Mutating a minibinder against an HxlR-type helix-turn-helix protein

The target was an HTH hxlR-type domain-containing protein from Bacilli: MKELTIADTENFEIQSCRIEDGLEVLSGKWKLKILMQIFKNPTIRFSVLQKAIPGITQKMLTKNLRELEAEELIERRVYPTIPPKVEYALTEHGKELAPILDQLHYFGLKHRSYLEQKVNQKNG

The starting design was an 88-residue, three-helix minibinder: DSVERIAIRIAKRQIRIVRRIKRDNPQLAVDVDYFIFLARNYISINRQYIRAEEDDDDDEMSRLLVQIDRAQDLMERQYEKIQRKLNQ

Modelled complex:
């Protein structure tokens, strides 16, 4: 794992201010879960998305989808099928989050494993 | 054009398509008329959503998104029924 240099430390202070901007975009209980579902299912209908996120209400889902649309991270698309289908998808800008979300997920798995291993070593 | 305006345009085209099915297959008239009823309801709900979005009415938009999604399911099932009967 790479360590930060002195130059990276100065950039980190600047990026720490921008990190808060990025976290604000993903703020709240639901936005990250919604984005992960749309990432896993490149186009997804409203009702399928609601069922995929336990505990989210229709009002909560609508509010968070509108906020993500306003940030231009997701968009609604109409597909000319019979009937016409309206689905949510990541914008090109929203797709830039995909590698970030992948790394955050990967770190989460590693962190959980790390803590579990420490508990097992303590008991062993 | 907004996603809802495009969806309305497509639905109107589909009403015209199924009217030809009814003309050529009078035995399917009831099934086609029901699809047209569902499609007209779908169009109406999308128009209501456009107004709700213009009014920034989040509660109404939430309610209408659920109705749009259900209307899509109903139209799809009815169209599949028509197609199955055409193939019998």
């Amino acid at each position: 794992m790479k360590e930060l240099t002195i130059a990276d430390t100065e950039n980190f202070e600047i990026q720490s201010c921008r990190i808060e901007d990025g976290l604000e975009v993903l703020s709240g209980k639901w936005k990250l879960k919604i984005l992960m579902q749309i990432f896993k299912n490149p186009t997804i209908r409203f009702s399928v998305l609601q069922k995929a996120i336990p505990g989210i209400t229709q009002k909560m889902l609508t509010k968070n989808l509108r906020e993500l649309e306003a940030e231009e991270l997701i968009e609604r698309r109409v597909y000319p099928t019979i009937p016409p289908k309206v689905e949510y998808a990541l914008t090109e800008h929203g797709k830039e989050l995909a590698p970030i979300l992948d790394q955050l997920h990967y770190f989460g798995l590693k962190h959980r494993s790390y803590l579990e291993q420490k508990v097992n070593q303590k008991n062993g | 054009d907004s996603v809802e305006r495009i969806a309305i345009r497509i639905a109107k085209r589909q009403i015209r398509i199924v009217r030809r099915i009814k003309r050529d297959n009078p035995q399917l008239a009831v099934d086609v008329d029901y699809f047209i009823f569902l499609a007209r309801n779908y169009i109406s709900i999308n128009r209501q959503y456009i107004r709700a979005e213009e009014d920034d009415d989040d509660d109404e938009m939430s309610r209408l998104l659920v109705q749009i999604d259900r209307a899509q399911d109903l139209m799809e099932r009815q169209y599949e029924k028509i197609q199955r009967k055409l193939n019998q």

The site had a helical face, including target Phe46, Ser47, Gln58, Thr62 and Arg66, and a hairpin with Pro80, Thr81, Ile82, Pro83 and Pro84 in its loop. Binder helix 3 lay along the helical face, and all three helices met the hairpin. All structures and binding outcomes here were computed, with no measurements behind them.

The first variant changed binder Asp58 to Tyr and Val66 to Met in helix 3. The aspartate had formed a salt bridge with target Arg66, and the valine had rested against target Phe46 and Gln58. The complex was predicted to form far more readily. Tyr58 lay against target Lys63, while Met66 kept the valine's partners and reached target Ser47. The larger side chains probably covered this face better, outweighing lost salt bridges, though neither can be credited alone. This became the working design.

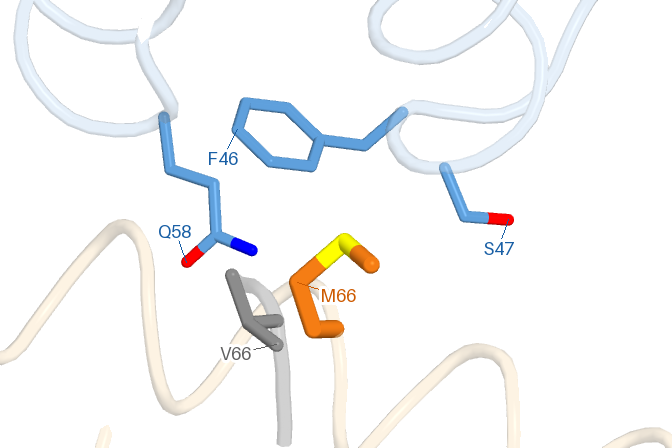
Binder Val66 to Met, with the old side chain gray, the new one orange, and target Phe46, Ser47 and Gln58 blue. Here and below, any dashes link polar atoms that lie close in one sampled model; the text goes by what most predictions agree on, which may be fewer bonds.

Next came Asp59 to Glu and Met66 to His. Binder Asp59 had paired with target Lys59, and Met66 had spanned target Phe46, Ser47 and Gln58. The variant was computed to be strongly affinity-lowering and was dropped. Glu59 found no stable partner, and His66 retained only Gln58. A polar ring may fit poorly there, but the lost salt bridge could also matter.

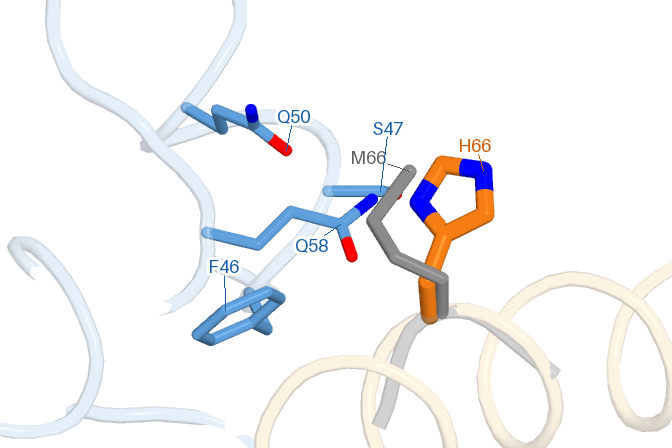
Binder Met66 to His beside target Phe46, Ser47, Gln50 and Gln58.

Ser62 to Arg and Asp73 to Val replaced a serine touching target Gln58 and an aspartate paired with target Arg45. Predicted affinity fell far below that of the working design. The binder could not be placed reliably, so crowding by arginine and loss of the charge pair are only possible explanations.

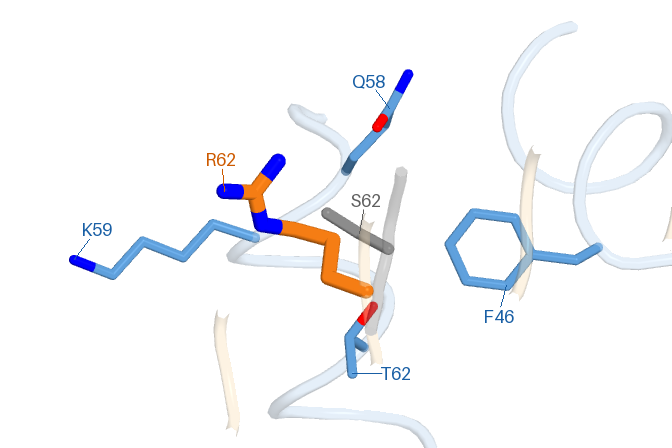
Binder Ser62 to Arg beside target Phe46, Gln58, Lys59 and Thr62.

Ser62 to Gly altered the same serine, together with Glu4 to Ser in helix 1, where the glutamate had formed a salt bridge with target Arg76. According to the model, the pair increased binding. Ser4 hydrogen-bonded to Arg76, the Gly62 backbone bonded to target Thr62, and binder Tyr58 also reached that threonine. Removing a side chain may have let helix 3 settle closer, although the mutations were not separated. Both were carried forward.

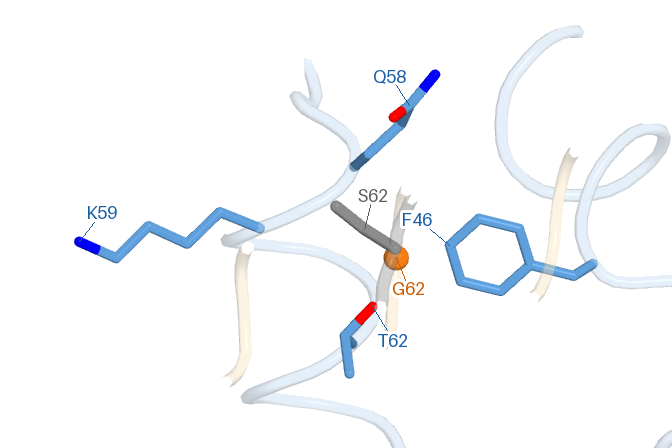
Binder Ser62 to Gly beside target Phe46, Gln58, Lys59 and Thr62.

At the hairpin, Ile10 to Glu and Phe35 to Tyr changed an isoleucine lying on target Pro80 and Pro84 and a helix 2 ring lying on target Ile82. The complex was expected to form about as readily, and neither was kept. Glu10 retained only Pro84, while Tyr35 grazed target Ile82 and Pro83. A new contact between binder Gln14 and Pro84 may have compensated.

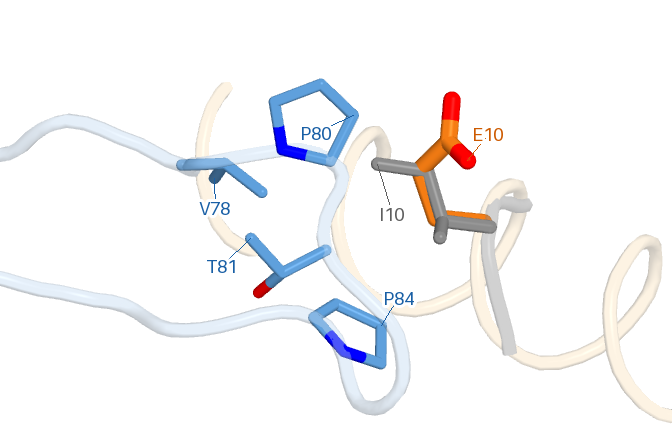
Binder Ile10 to Glu beside target Val78, Pro80, Thr81 and Pro84.

Arg63 to Ile and Leu65 to Val followed in helix 3. The arginine had brushed target Gln58, and the leucine had leaned on target Phe46. The pair was predicted to be strongly affinity-lowering and was discarded. The new residues kept the same partners, so the contacts do not explain this. Both branch at the beta carbon, which might have strained the helix.

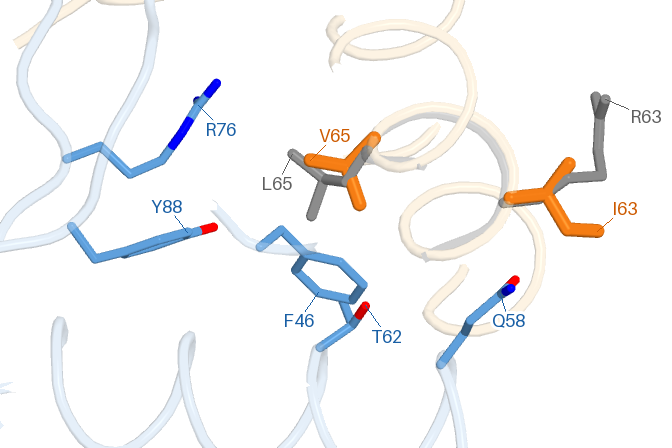
Binder Leu65 to Val and Arg63 to Ile beside target Phe46, Gln58 and Thr62.

Leu65 to Met revisited that contact with target Phe46, alongside Glu53 to Ser, which removed a helix 2 salt bridge to target Arg66. Computed affinity roughly matched the working design, which stayed unchanged. Met65 still met Phe46, and Ser53 hydrogen-bonded to Arg66, so each plausibly did its predecessor's job.

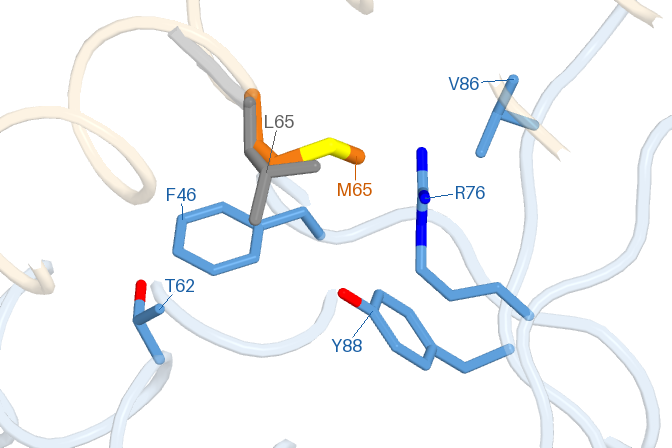
Binder Leu65 to Met beside target Phe46, Thr62 and Tyr88.

Gln72 to Tyr replaced a helix 3 residue that touched target Lys85 and bonded to the backbone of target Val86. In the model, binding was essentially unaffected, and the mutation was not kept. The ring spread over target Arg45, Pro83, Pro84 and Lys85, but binder Glu76 lost its salt bridge to Lys85, perhaps an even trade.

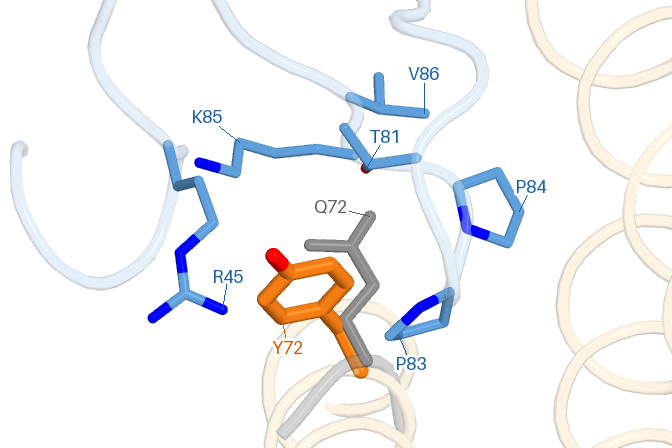
Binder Gln72 to Tyr beside target Arg45, Pro83, Pro84 and Lys85.

Gln14 to Asn shortened a helix 1 side chain that bonded to the backbone of target Thr81 and touched target Ile82. The complex was predicted to form more readily. Asn14 kept both interactions and binder Ile17 now reached Ile82, although binder Tyr42 lost its bond to the backbone of target Pro84. The shorter amide probably drew helix 1 nearer the loop. It joined the working design.

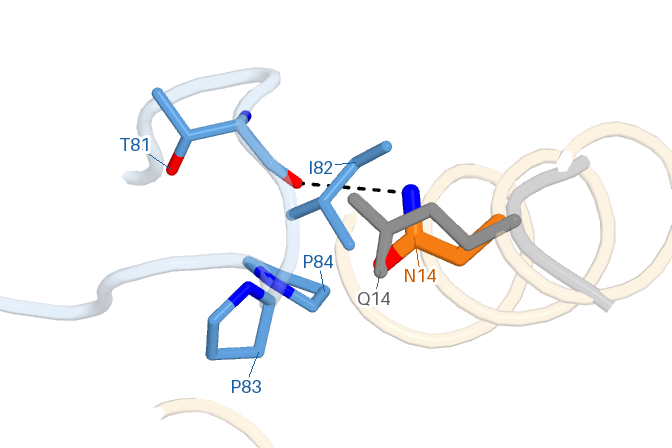
Binder Gln14 to Asn beside target Thr81, Ile82, Pro83 and Pro84.

Asp69 to Asn neutralized a helix 3 residue that lay against target Arg45 and hydrogen-bonded to target Ser47 and the Phe46 backbone. It was computed to be affinity-preserving and was not adopted. Asn69 kept the bonds to Ser47 and exchanged the one to Phe46 for one to Arg45, suggesting that the charge was dispensable.

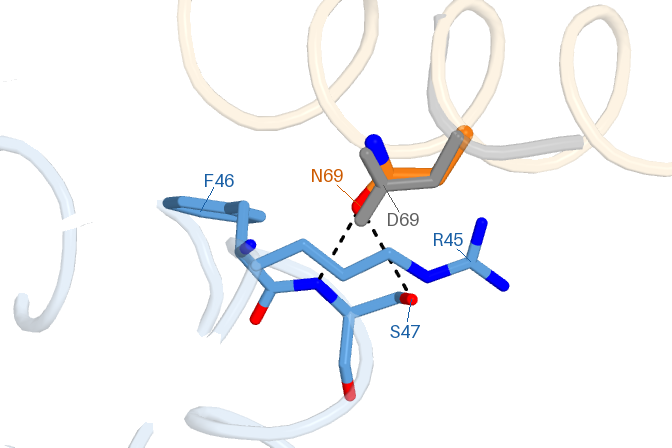
Binder Asp69 to Asn beside target Arg45, Phe46 and Ser47.

Tyr58 to Phe was combined with Gln72 to Tyr. Binder Tyr58 had by now covered target Thr62, Lys63 and Arg66, and Gln72 had touched target Lys85. Predicted affinity stayed level, and the working design stood. Phe58 held the same partners, so the hydroxyl seemed unnecessary, while Tyr72 again spread across the hairpin loop.

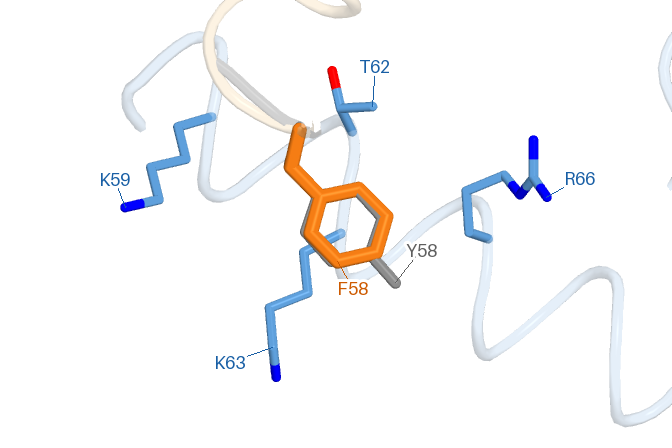
Binder Tyr58 to Phe beside target Lys59, Thr62, Lys63 and Arg66.

In helix 1, Ala11 to Val and Ile17 to Val changed residues that respectively skimmed target Pro84 and rested on target Ile82. Modelled binding hardly moved, and neither was retained. Val11 met Pro84 more fully and Val17 still reached Ile82, suggesting some latitude in size.

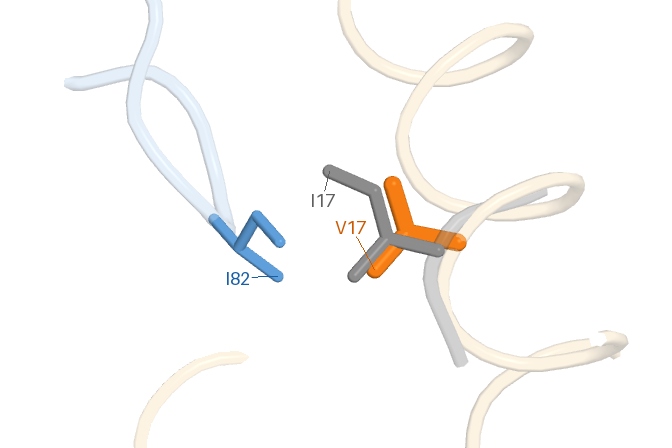
Binder Ile17 to Val beside target Ile82.

Ile10 to Leu and Met75 to Ser altered the binder's contacts with the target prolines, Pro80 and Pro84 for the isoleucine and Pro83 for the methionine. The complex was expected to form as readily as before, and the pair was set aside. Both new residues kept those partners. Binder Asn14 lost its bond to target Thr81, perhaps offset by binder Ala11 and Tyr42 engaging Pro84 further.

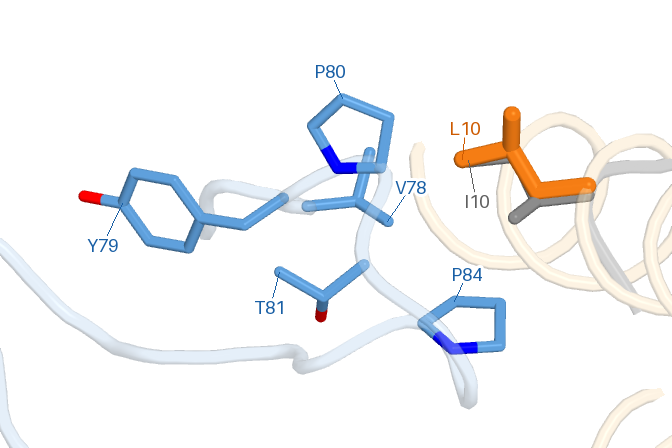
Binder Ile10 to Leu beside target Val78, Pro80 and Pro84.

Asp56 to Ala removed a binder loop's salt bridge to target Arg66, while Gln72 to Asp changed the neighbor of target Lys85. The variant was predicted to be affinity-preserving and went no further. Ala56 had no lasting contact, but Asp72 paired with target Arg45 and touched target Pro83, so one salt bridge may have paid for the other.

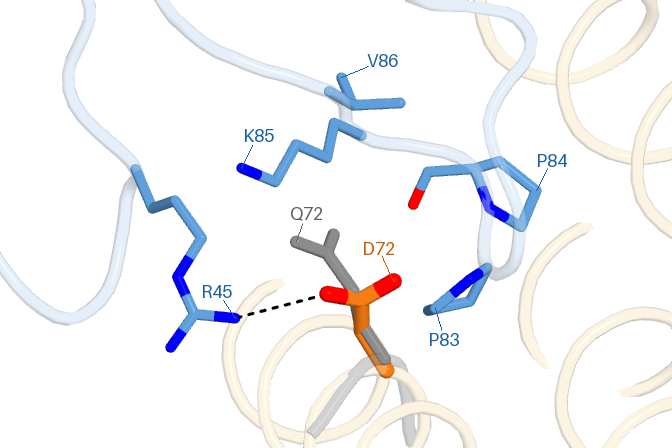
Binder Gln72 to Asp beside target Arg45, Pro83 and Lys85.

Ala11 to Val, at the edge of target Pro84, returned with Glu76 to Asp, where the glutamate had touched target Pro83 and paired with target Lys85. Computed affinity was close to that of the working design, which was retained. Val11 settled on Pro84, while Asp76 kept only Pro83 and binder Asn14 lost its bond to target Thr81. The added packing may have balanced those losses.

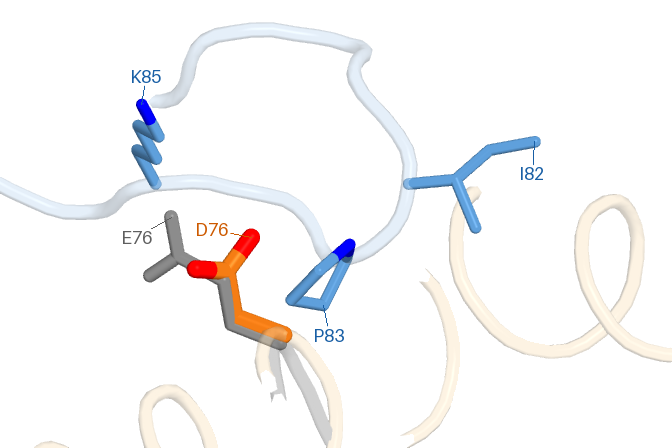
Binder Glu76 to Asp beside target Ile82, Pro83 and Lys85.

Phe37 to Met changed a helix 2 residue without a regular target partner, and Gln72 to Tyr again replaced the glutamine against target Lys85. According to the model, binding was about the same, and neither was adopted. Met37 stayed out of the interface. Tyr72 made its broader contact, once more apparently offset by the loss of binder Glu76's salt bridge.

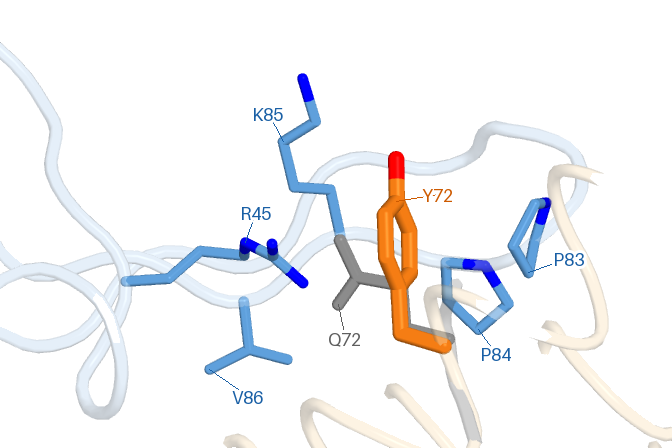
Binder Gln72 to Tyr beside target Arg45, Pro83, Pro84 and Lys85.

Ser4 to Ala and Gln72 to Met replaced the serine bonded to target Arg76 and the glutamine touching target Lys85. The complex was predicted to form about as readily, leaving the working design in place. Ala4 let go of the target, while Met72 reached target Arg45, Pro83 and Lys85. Binder Glu53 picked up Arg76 and binder Asp56 lost target Arg66, so gains and losses may have cancelled.

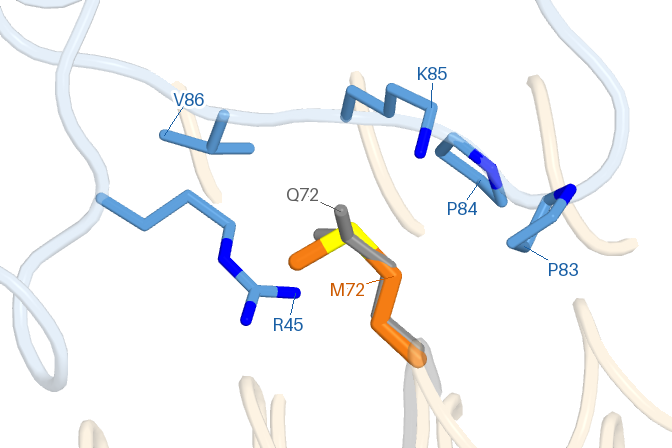
Binder Gln72 to Met beside target Arg45, Pro83 and Lys85.

The best design overall carried Glu4 to Ser, Gln14 to Asn, Asp58 to Tyr, Ser62 to Gly and Val66 to Met. It had a confidently modelled interface and was predicted to bind far better than the start: DSVSRIAIRIAKRNIRIVRRIKRDNPQLAVDVDYFIFLARNYISINRQYIRAEEDDDYDEMGRLLMQIDRAQDLMERQYEKIQRKLNQ

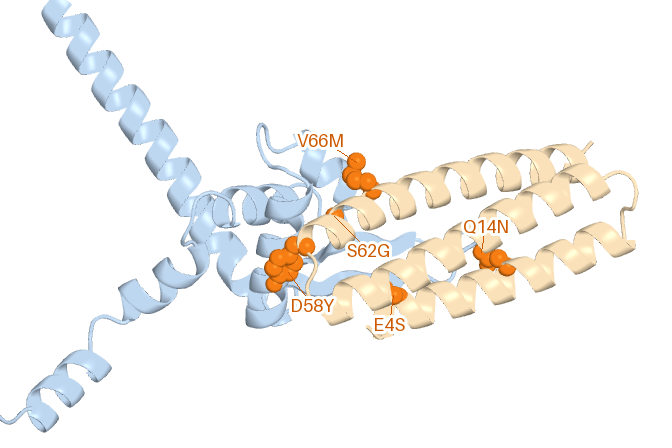
The whole final complex, with the target pale blue, the binder pale orange and side chains that differ from the start as orange spheres.

On the target's helical face, the predictions favor an aromatic ring at binder position 58 over target Thr62, Lys63 and Arg66, glycine at 62, leucine or methionine at 65 against target Phe46, and methionine at 66 reaching target Ser47. These preferences all came from paired mutations. Binder position 69 could hydrogen-bond to Ser47 as either an acid or an amide.

At the hairpin, the predictions favor the short amide of binder Asn14 against the target Thr81 backbone, amid nonpolar contacts with target Ile82 and the prolines. Extra packing from binder position 72 brought no net predicted gain, and several salt bridges appeared exchangeable. The combinations to avoid all lay early in binder helix 3: Glu59 with His66, Ile63 with Val65, and Arg62 with the more distant Val73.